User: The target is a D-Ala-D-Ala carboxypeptidase family metallohydrolase from Aromatoleum, possibly just one domain of it.

Target sequence: MSRTKLTTHFSLEELLFSQEAARHCLDNIPGGSVQINLARLAETLERIRAAVGNRTVTVTSGYRSPALNQRIGGSRTSAHMDGRAADIVVRGMTALQVARAIQAAGIVLDQLIFEGSWVHVGIARVGERARGDVLTAKFGPAGVKYERGIVAA

Starting minibinder: MSKKEKLRIFYSRLDRFLNYFNAMMRMMKRDPDMSEEEKEELMEQFMENFKRFMEYFKAFLKQ

The two are predicted to dock like this:
Amino acid sequence: MSRTKLTTHFSLEELLFSQEAARHCLDNIPGGSVQINLARLAETLERIRAAVGNRTVTVTSGYRSPALNQRIGGSRTSAHMDGRAADIVVRGMTALQVARAIQAAGIVLDQLIFEGSWVHVGIARVGERARGDVLTAKFGPAGVKYERGIVAA
Amino acid sequence: MSKKEKLRIFYSRLDRFLNYFNAMMRMMKRDPDMSEEEKEELMEQFMENFKRFMEYFKAFLKQ
Repeated sequence: MSRTKLTTHFSLEELLFSQEAARHCLDNIPGGSVQINLARLAETLERIRAAVGNRTVTVTSGYRSPALNQRIGGSRTSAHMDGRAADIVVRGMTALQVARAIQAAGIVLDQLIFEGSWVHVGIARVGERARGDVLTAKFGPAGVKYERGIVAA
Repeated sequence: MSKKEKLRIFYSRLDRFLNYFNAMMRMMKRDPDMSEEEKEELMEQFMENFKRFMEYFKAFLKQ
């Protein structure tokens, strides 16, 4: 399948890839409104790439179909289902450094979540004001907890 | 929290760790200037993070 470039450095295929969907033969193909959001998300990812010194930004998880999201236990309101979120890693930077760099650059986001080993970034729905939430997700004995701010372990 | 719900949360987090591992592997394959030392550092970072995740999961199951 040929790559469909959304922006200079990000393709539709990269944002759609799911190892779990491939393993279970699940369809992970977005509808039209989701594809519009993925294009907007790719533009935001370009701004993030610039903020991290044009280092390679790799998307670990992007779009999740409703079926995939349910299988992996994701939130029913997940921005990943709308094509508005990506989990990312950056070559040569820790996830903590990445989260701090994004915040310092003032990039408009609905959510920025430091998740320990990767960073979750989410954009607002079309026509909605971005919340600007900055959170840290911690997995522990009581499950996943969210703390305000970027909190080092 | 039920055992079924705990396992669902675990699988969700495990899926994210597998995605992280695959992204790391793609980065190592696609960036031709990445040194063996940098590759070793990435693998060590992943292993440390995964070990911590598994420690939390064990504690999570015991509750």

How does the binder sit?

Expert: Its first helix lies across the target's Ile72, Trp118 and Thr60, the connecting loop meets Arg91, and the second helix covers Phe139 to Gly143. All structures and outcomes here are computed predictions, not measurements. Mutated residues are always the binder's, and the partners they touch are the target's. Each trial is compared with the incumbent, the best design so far.

User: The first trial changes arginine 16 to lysine and arginine 30 to lysine. Arg16 pairs with Glu115, touches Trp118 and sits near Arg64; Arg30 lies near Arg3. Should binding worsen?

Expert: No, predicted binding is about the same, so the incumbent stays. Lys16 keeps Trp118 but loses the salt bridge, suggesting that bridge is dispensable. Lys30 makes no lasting contact.

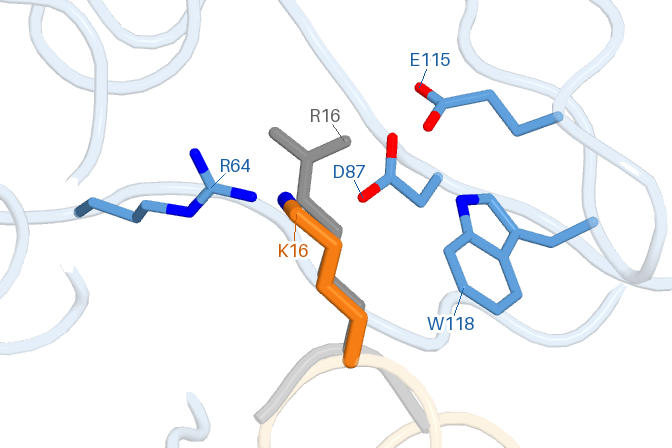
Arginine 16 to lysine beside Arg64, Glu115 and Trp118, with the old side chain gray, the new one orange and target residues blue. Here and below, any dashes link polar atoms that lie close in one sampled model; some don't hold up in repeat predictions, and the text doesn't count them.

User: Next come tyrosine 20 to isoleucine and glutamate 38 to aspartate. Tyr20 rests against Val89, Ser117 and Trp118, and Glu38 pairs with Arg91. Do they enhance or reduce affinity?

Expert: They are expected to reduce it sharply. No reliable binding arrangement emerges, so contacts cannot be read. Losing the broad ring or shortening the acid could each be responsible.

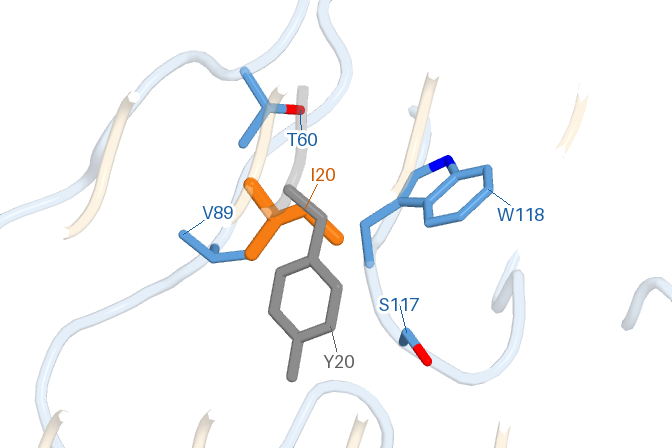
Tyrosine 20 to isoleucine among Thr60, Val89, Ser117 and Trp118.

User: Take isoleucine 9 to methionine with glutamine 45 to serine. Ile9 grazes Phe139 and Val144, while Gln45 has no regular partner. Does the binder hold on differently?

Expert: Yes, its predicted hold weakens. Met9 reaches Gly143 and Val144, and Ser45 stays clear. Elsewhere, binder Asp33 loses Arg91 and binder Phe60 loses Ala142, which may outweigh the added packing.

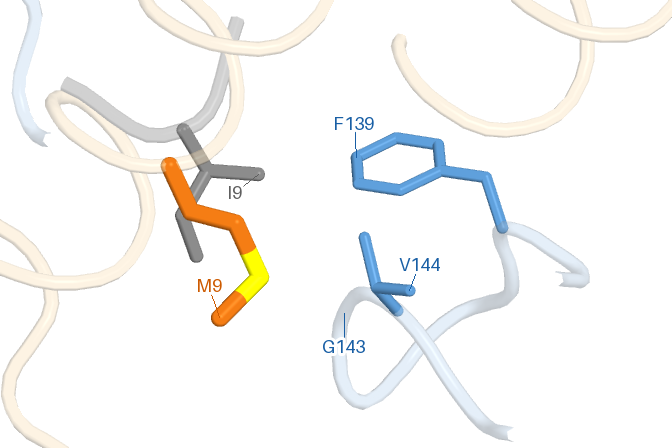
Isoleucine 9 to methionine near Phe139, Gly143 and Val144.

User: Is complex formation favored by arginine 16 to glutamate with phenylalanine 17 to tyrosine? Both old residues touch Trp118, and Arg16 also pairs with Glu115.

Expert: It is predicted to be neither favored nor disfavored, and the incumbent stays. Both keep Trp118. Glu16 pairs with Arg64 but approaches Asp87, so with both charges nearby, reversal may simply exchange one attraction and repulsion for another.

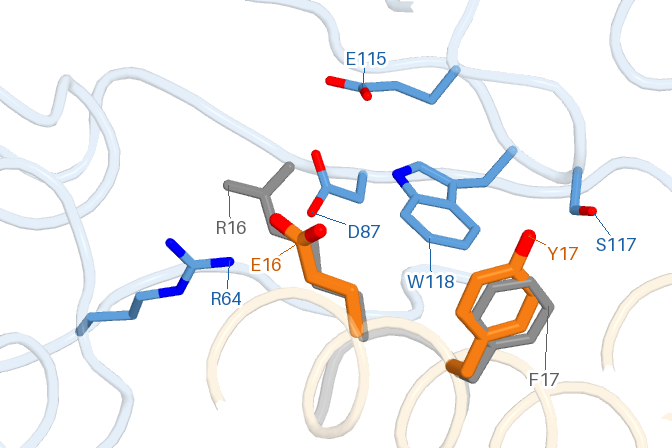
Arginine 16 to glutamate and phenylalanine 17 to tyrosine, with Arg64, Asp87, Glu115 and Trp118.

User: Would arginine 13 to glutamine with methionine 34 to leucine leave binding unaffected? Arg13 pairs with Glu115 and touches Phe139 and Val144; Met34 leans on Arg91.

Expert: No, predicted binding drops steeply. Gln13 keeps the packing but loses the salt bridge, and Leu34 only brushes Arg91. Binder Ser12 and Asp33 also lose their bonds to Ile72 and Arg91. The missing charge is a plausible cause, though it is not isolated.

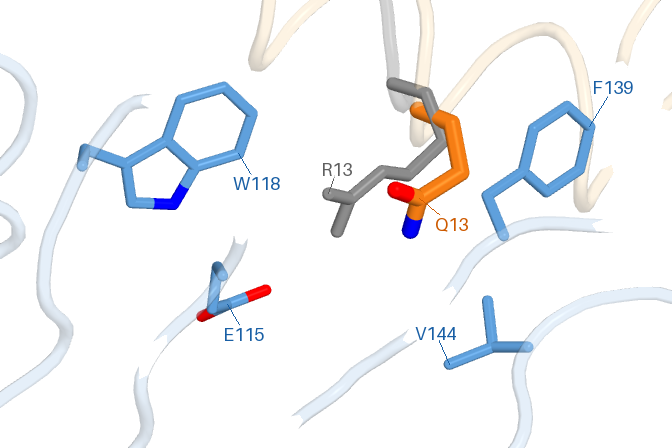
Arginine 13 to glutamine beside Glu115, Phe139 and Val144.

User: Could asparagine 22 to glutamine with methionine 27 to glutamine boost binding? Asn22 skims Gln19, and Met27 rests on Arg91.

Expert: No, they likely reduce it, according to the prediction. Gln22 meets Gln19 more fully and Gln27 still touches Arg91, but binder Asp33 loses its salt bridge there. A polar amide may suit that arginine's hydrocarbon stem less than methionine does.

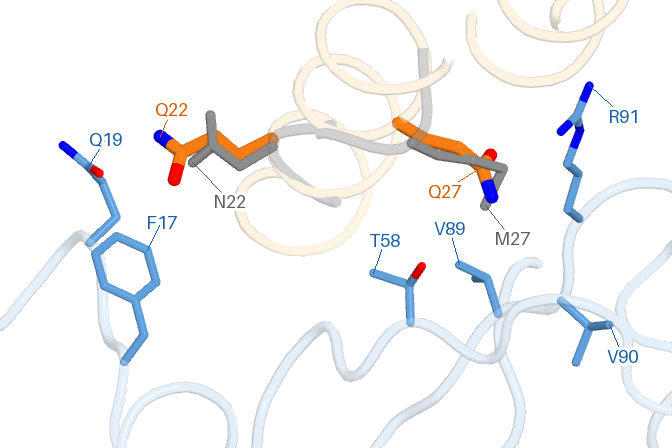
Methionine 27 to glutamine and asparagine 22 to glutamine, with the target's Gln19, Val89 and Arg91.

User: Now isoleucine 9 to phenylalanine and methionine 34 to isoleucine. Ile9 only grazes Phe139 and Val144, and Met34 contacts Arg91. Should this bind worse?

Expert: No, it is predicted to bind better and becomes the incumbent. Phe9 covers Phe139, Gly143 and Val144, while Ile34 keeps Arg91. Binder Arg30 and Tyr56 gain hydrogen bonds, although the second helix gives up some packing. The larger ring probably fills the hydrophobic patch better, but Ile34 may contribute.

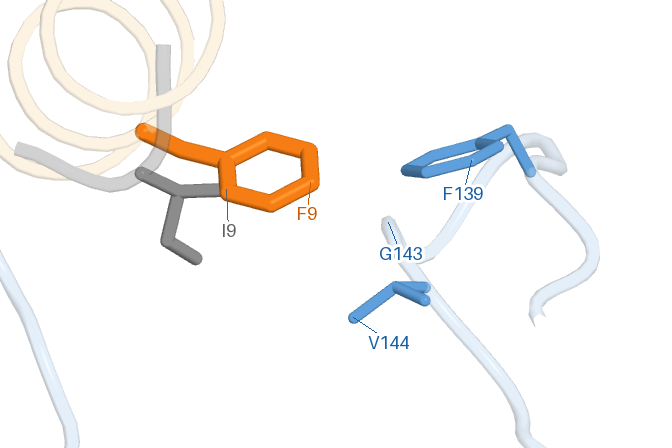
Isoleucine 9 to phenylalanine with Phe139, Gly143 and Val144.

User: What should arginine 30 to isoleucine with isoleucine 34 to glutamate do to affinity? Arg30 now bonds to Glu14 and Thr58, and Ile34 touches Arg91.

Expert: They are expected to reduce it greatly. Glu34 gains a salt bridge with Arg91, but Ile30 touches nothing consistently. Farther away, binder Phe9 loses Phe139 and Val144, and binder Arg13 loses Glu115, suggesting that the whole binder shifts.

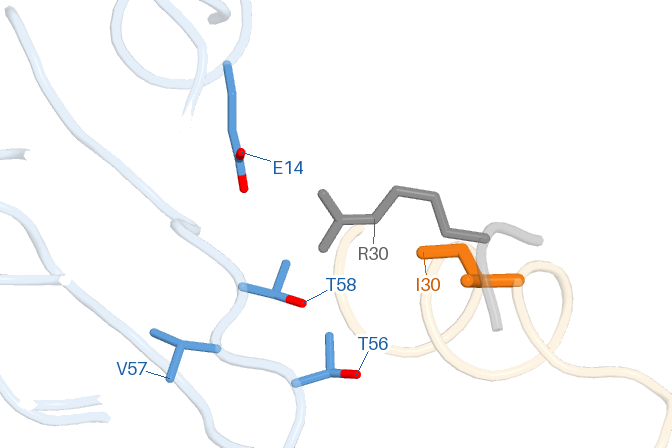
Arginine 30 to isoleucine near Glu14, Thr56 and Thr58.

User: Does the hold change with phenylalanine 9 to glycine and tyrosine 20 to glutamate? Phe9 covers the Phe139 patch, and Tyr20 meets Val89, Ser117 and Trp118.

Expert: Yes, the predicted hold is far weaker, with no dependable docked structure. Two aromatic rings vanish together, probably removing much hydrophobic packing, and their effects cannot be separated.

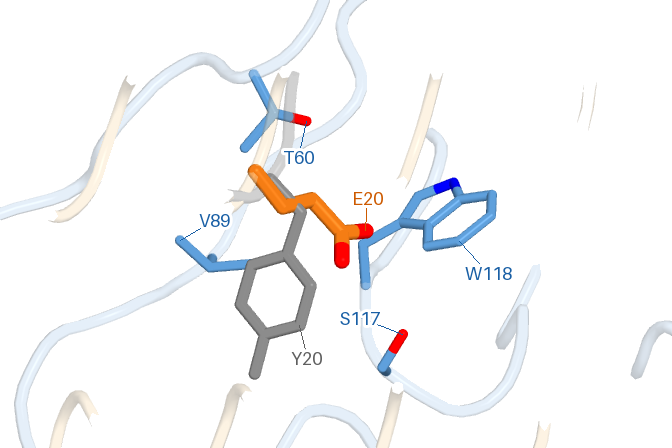
Tyrosine 20 to glutamate among Thr60, Val89, Ser117 and Trp118.

User: Consider tyrosine 56 to threonine and glutamine 63 to glutamate. Tyr56 touches Phe139 and Gly140, hydrogen bonding to the latter's backbone; Gln63 touches Pro141. Is the complex favored or disfavored?

Expert: Disfavored, in the prediction. Thr56 retains only Phe139, Glu63 disengages, and binder Phe60 loses Gly143. Threonine is probably too short to reach that backbone, though the new terminal charge may also matter.

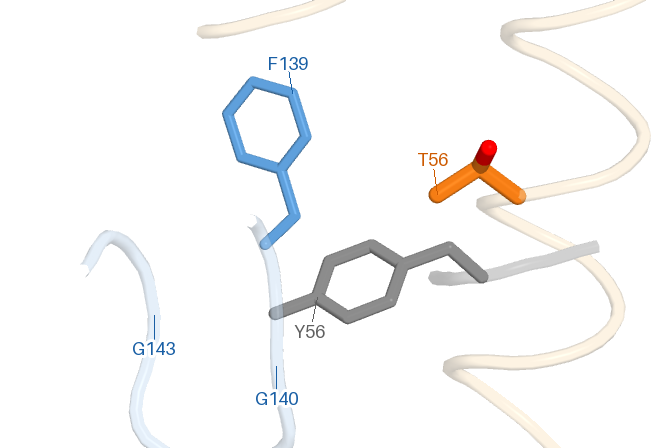
Tyrosine 56 to threonine beside Phe139, Gly140 and Gly143.

User: Would aspartate 31 to glutamate with phenylalanine 60 to threonine leave binding unaffected? Asp31 bonds to Thr56 and Arg91, and Phe60 lies on Pro141 and Gly143.

Expert: Yes, predicted binding is essentially unaffected, and neither is kept. Glu31 preserves the salt bridge and still touches Thr56. The binder's Thr60 loses contact, so that ring may be dispensable, unless rearranged contacts along the first helix compensate.

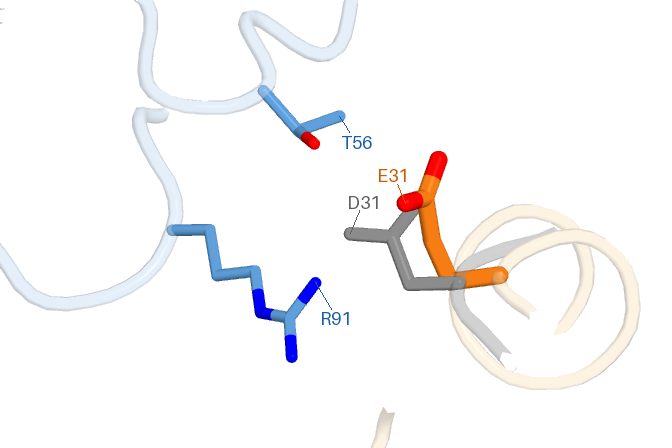
Aspartate 31 to glutamate with the target's Thr56 and Arg91.

User: Could phenylalanine 9 to leucine with arginine 16 to lysine boost binding? Phe9 spans Phe139, Gly143 and Val144, while Arg16 touches Trp118 near Arg64.

Expert: No, predicted binding falls. Lys16 keeps those neighbors, but Leu9 loses its patch, and binder Tyr56 loses its hydrogen bond. Since Lys16 appears in an earlier neutral pair, the lost ring is the likelier cause.

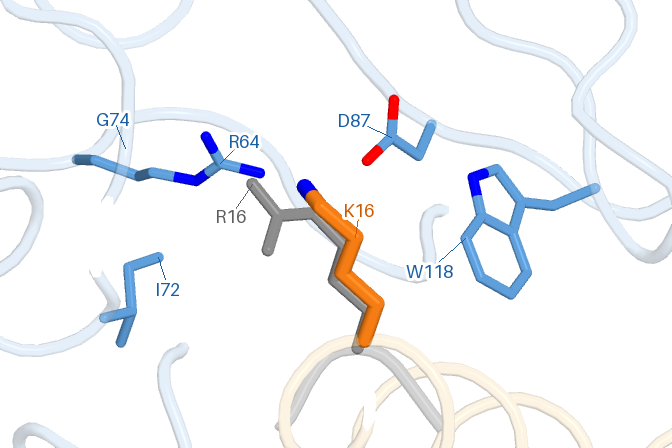
Arginine 16 to lysine near Arg64, Ile72 and Trp118.

User: Next are arginine 16 to alanine and leucine 18 to phenylalanine. Arg16 rests on Trp118, and Leu18 just brushes Arg23. Should binding worsen?

Expert: Yes, it is predicted to be much worse. Ala16 still touches Trp118 and Phe18 still only brushes Arg23, so the contacts don't explain it. Position 16 may need a long side chain, or Phe18 may disturb the binder.

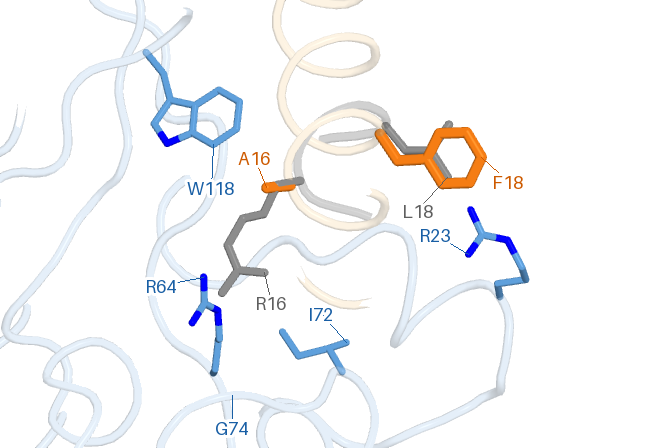
Arginine 16 to alanine and leucine 18 to phenylalanine, with Arg23, Arg64 and Trp118.

User: Are leucine 42 to glutamate and glutamine 45 to arginine affinity-enhancing or affinity-reducing? Leu42 has no regular partner, and Gln45 skims Thr94.

Expert: They are expected to be enhancing, and this becomes the incumbent. Glu42 lies against Arg91 and hydrogen bonds to the Gly92 backbone, while Arg45 rests on Gly92 and Met93. These long polar side chains seem to extend the interface, outweighing hydrogen bonds lost by binder Arg26 and Arg30.

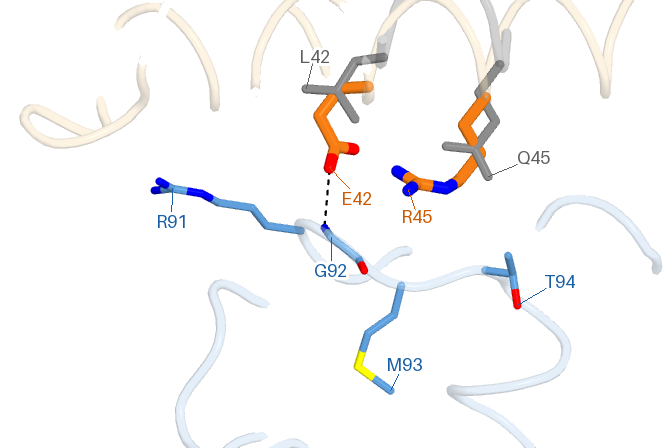
Glutamine 45 to arginine and leucine 42 to glutamate, with Arg91, Gly92, Met93 and Thr94.

User: With arginine 45 to asparagine and tyrosine 56 to histidine, does the hold change? Arg45 covers Gly92 and Met93; Tyr56 touches Phe139 and bonds to Gly140.

Expert: Yes, the predicted hold weakens greatly. Asn45 hardly reaches Met93, and His56 keeps only Phe139. Both replacements appear too short, and a new salt bridge from binder Arg16 to Asp87 doesn't make up for them.

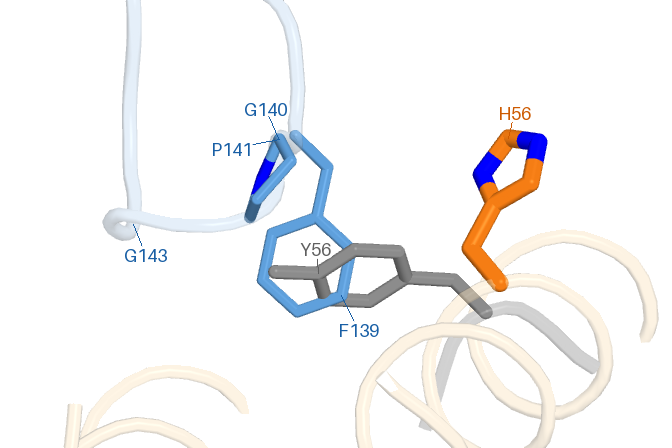
Tyrosine 56 to histidine beside Phe139, Gly140 and Pro141.

User: Do aspartate 15 to glycine and arginine 30 to asparagine favor the complex? Asp15 pairs with Arg23 but presses against Glu20, and Arg30 is again near Arg3.

Expert: Yes, it is predicted to be favored, giving a new incumbent. Gly15 only grazes Glu20, and Asn30 has no lasting partner. Removing two like-charge encounters probably outweighs the lost salt bridge, though neither mutation is tested alone.

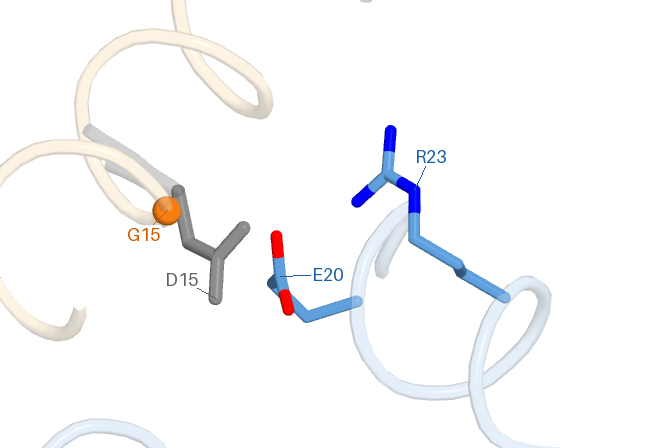
Aspartate 15 to glycine near Glu20 and Arg23.

User: Which design is best overall, and what does this target want?

Expert: That incumbent is best, with a confidently modelled interface and far better predicted binding than the start. It carries Phe9, Gly15, Asn30, Ile34, Glu42 and Arg45.

Final sequence: MSKKEKLRFFYSRLGRFLNYFNAMMRMMKNDPDISEEEKEEEMERFMENFKRFMEYFKAFLKQ

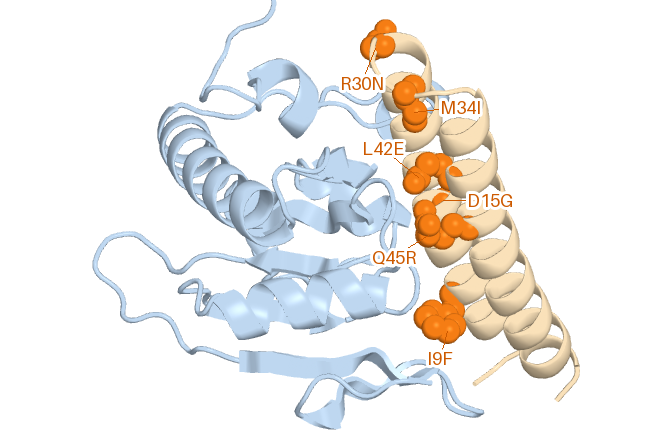
The whole final complex, with the target pale blue, the binder pale orange and side chains that differ from the start as orange spheres.

Mutations come in pairs, so individual roles remain inferences. The predictions favor aromatic rings at binder positions 9, 20 and 56: phenylalanine on the target's Phe139 and Val144, tyrosine against Val89 and Trp118, and tyrosine reaching the Gly140 backbone. They favor binder Arg13 paired with target Glu115. Around target Arg91, they favor acids at binder positions 31, 38 and 42 and a hydrophobic residue at 34, with a long arginine at 45 reaching Gly92 and Met93.

Binder position 16 appears to accept long side chains of either charge, and position 60 seems tolerant. The predictions argue against shrinking the three rings or Arg45, and against keeping like charges beside the target's Glu20 and Arg3.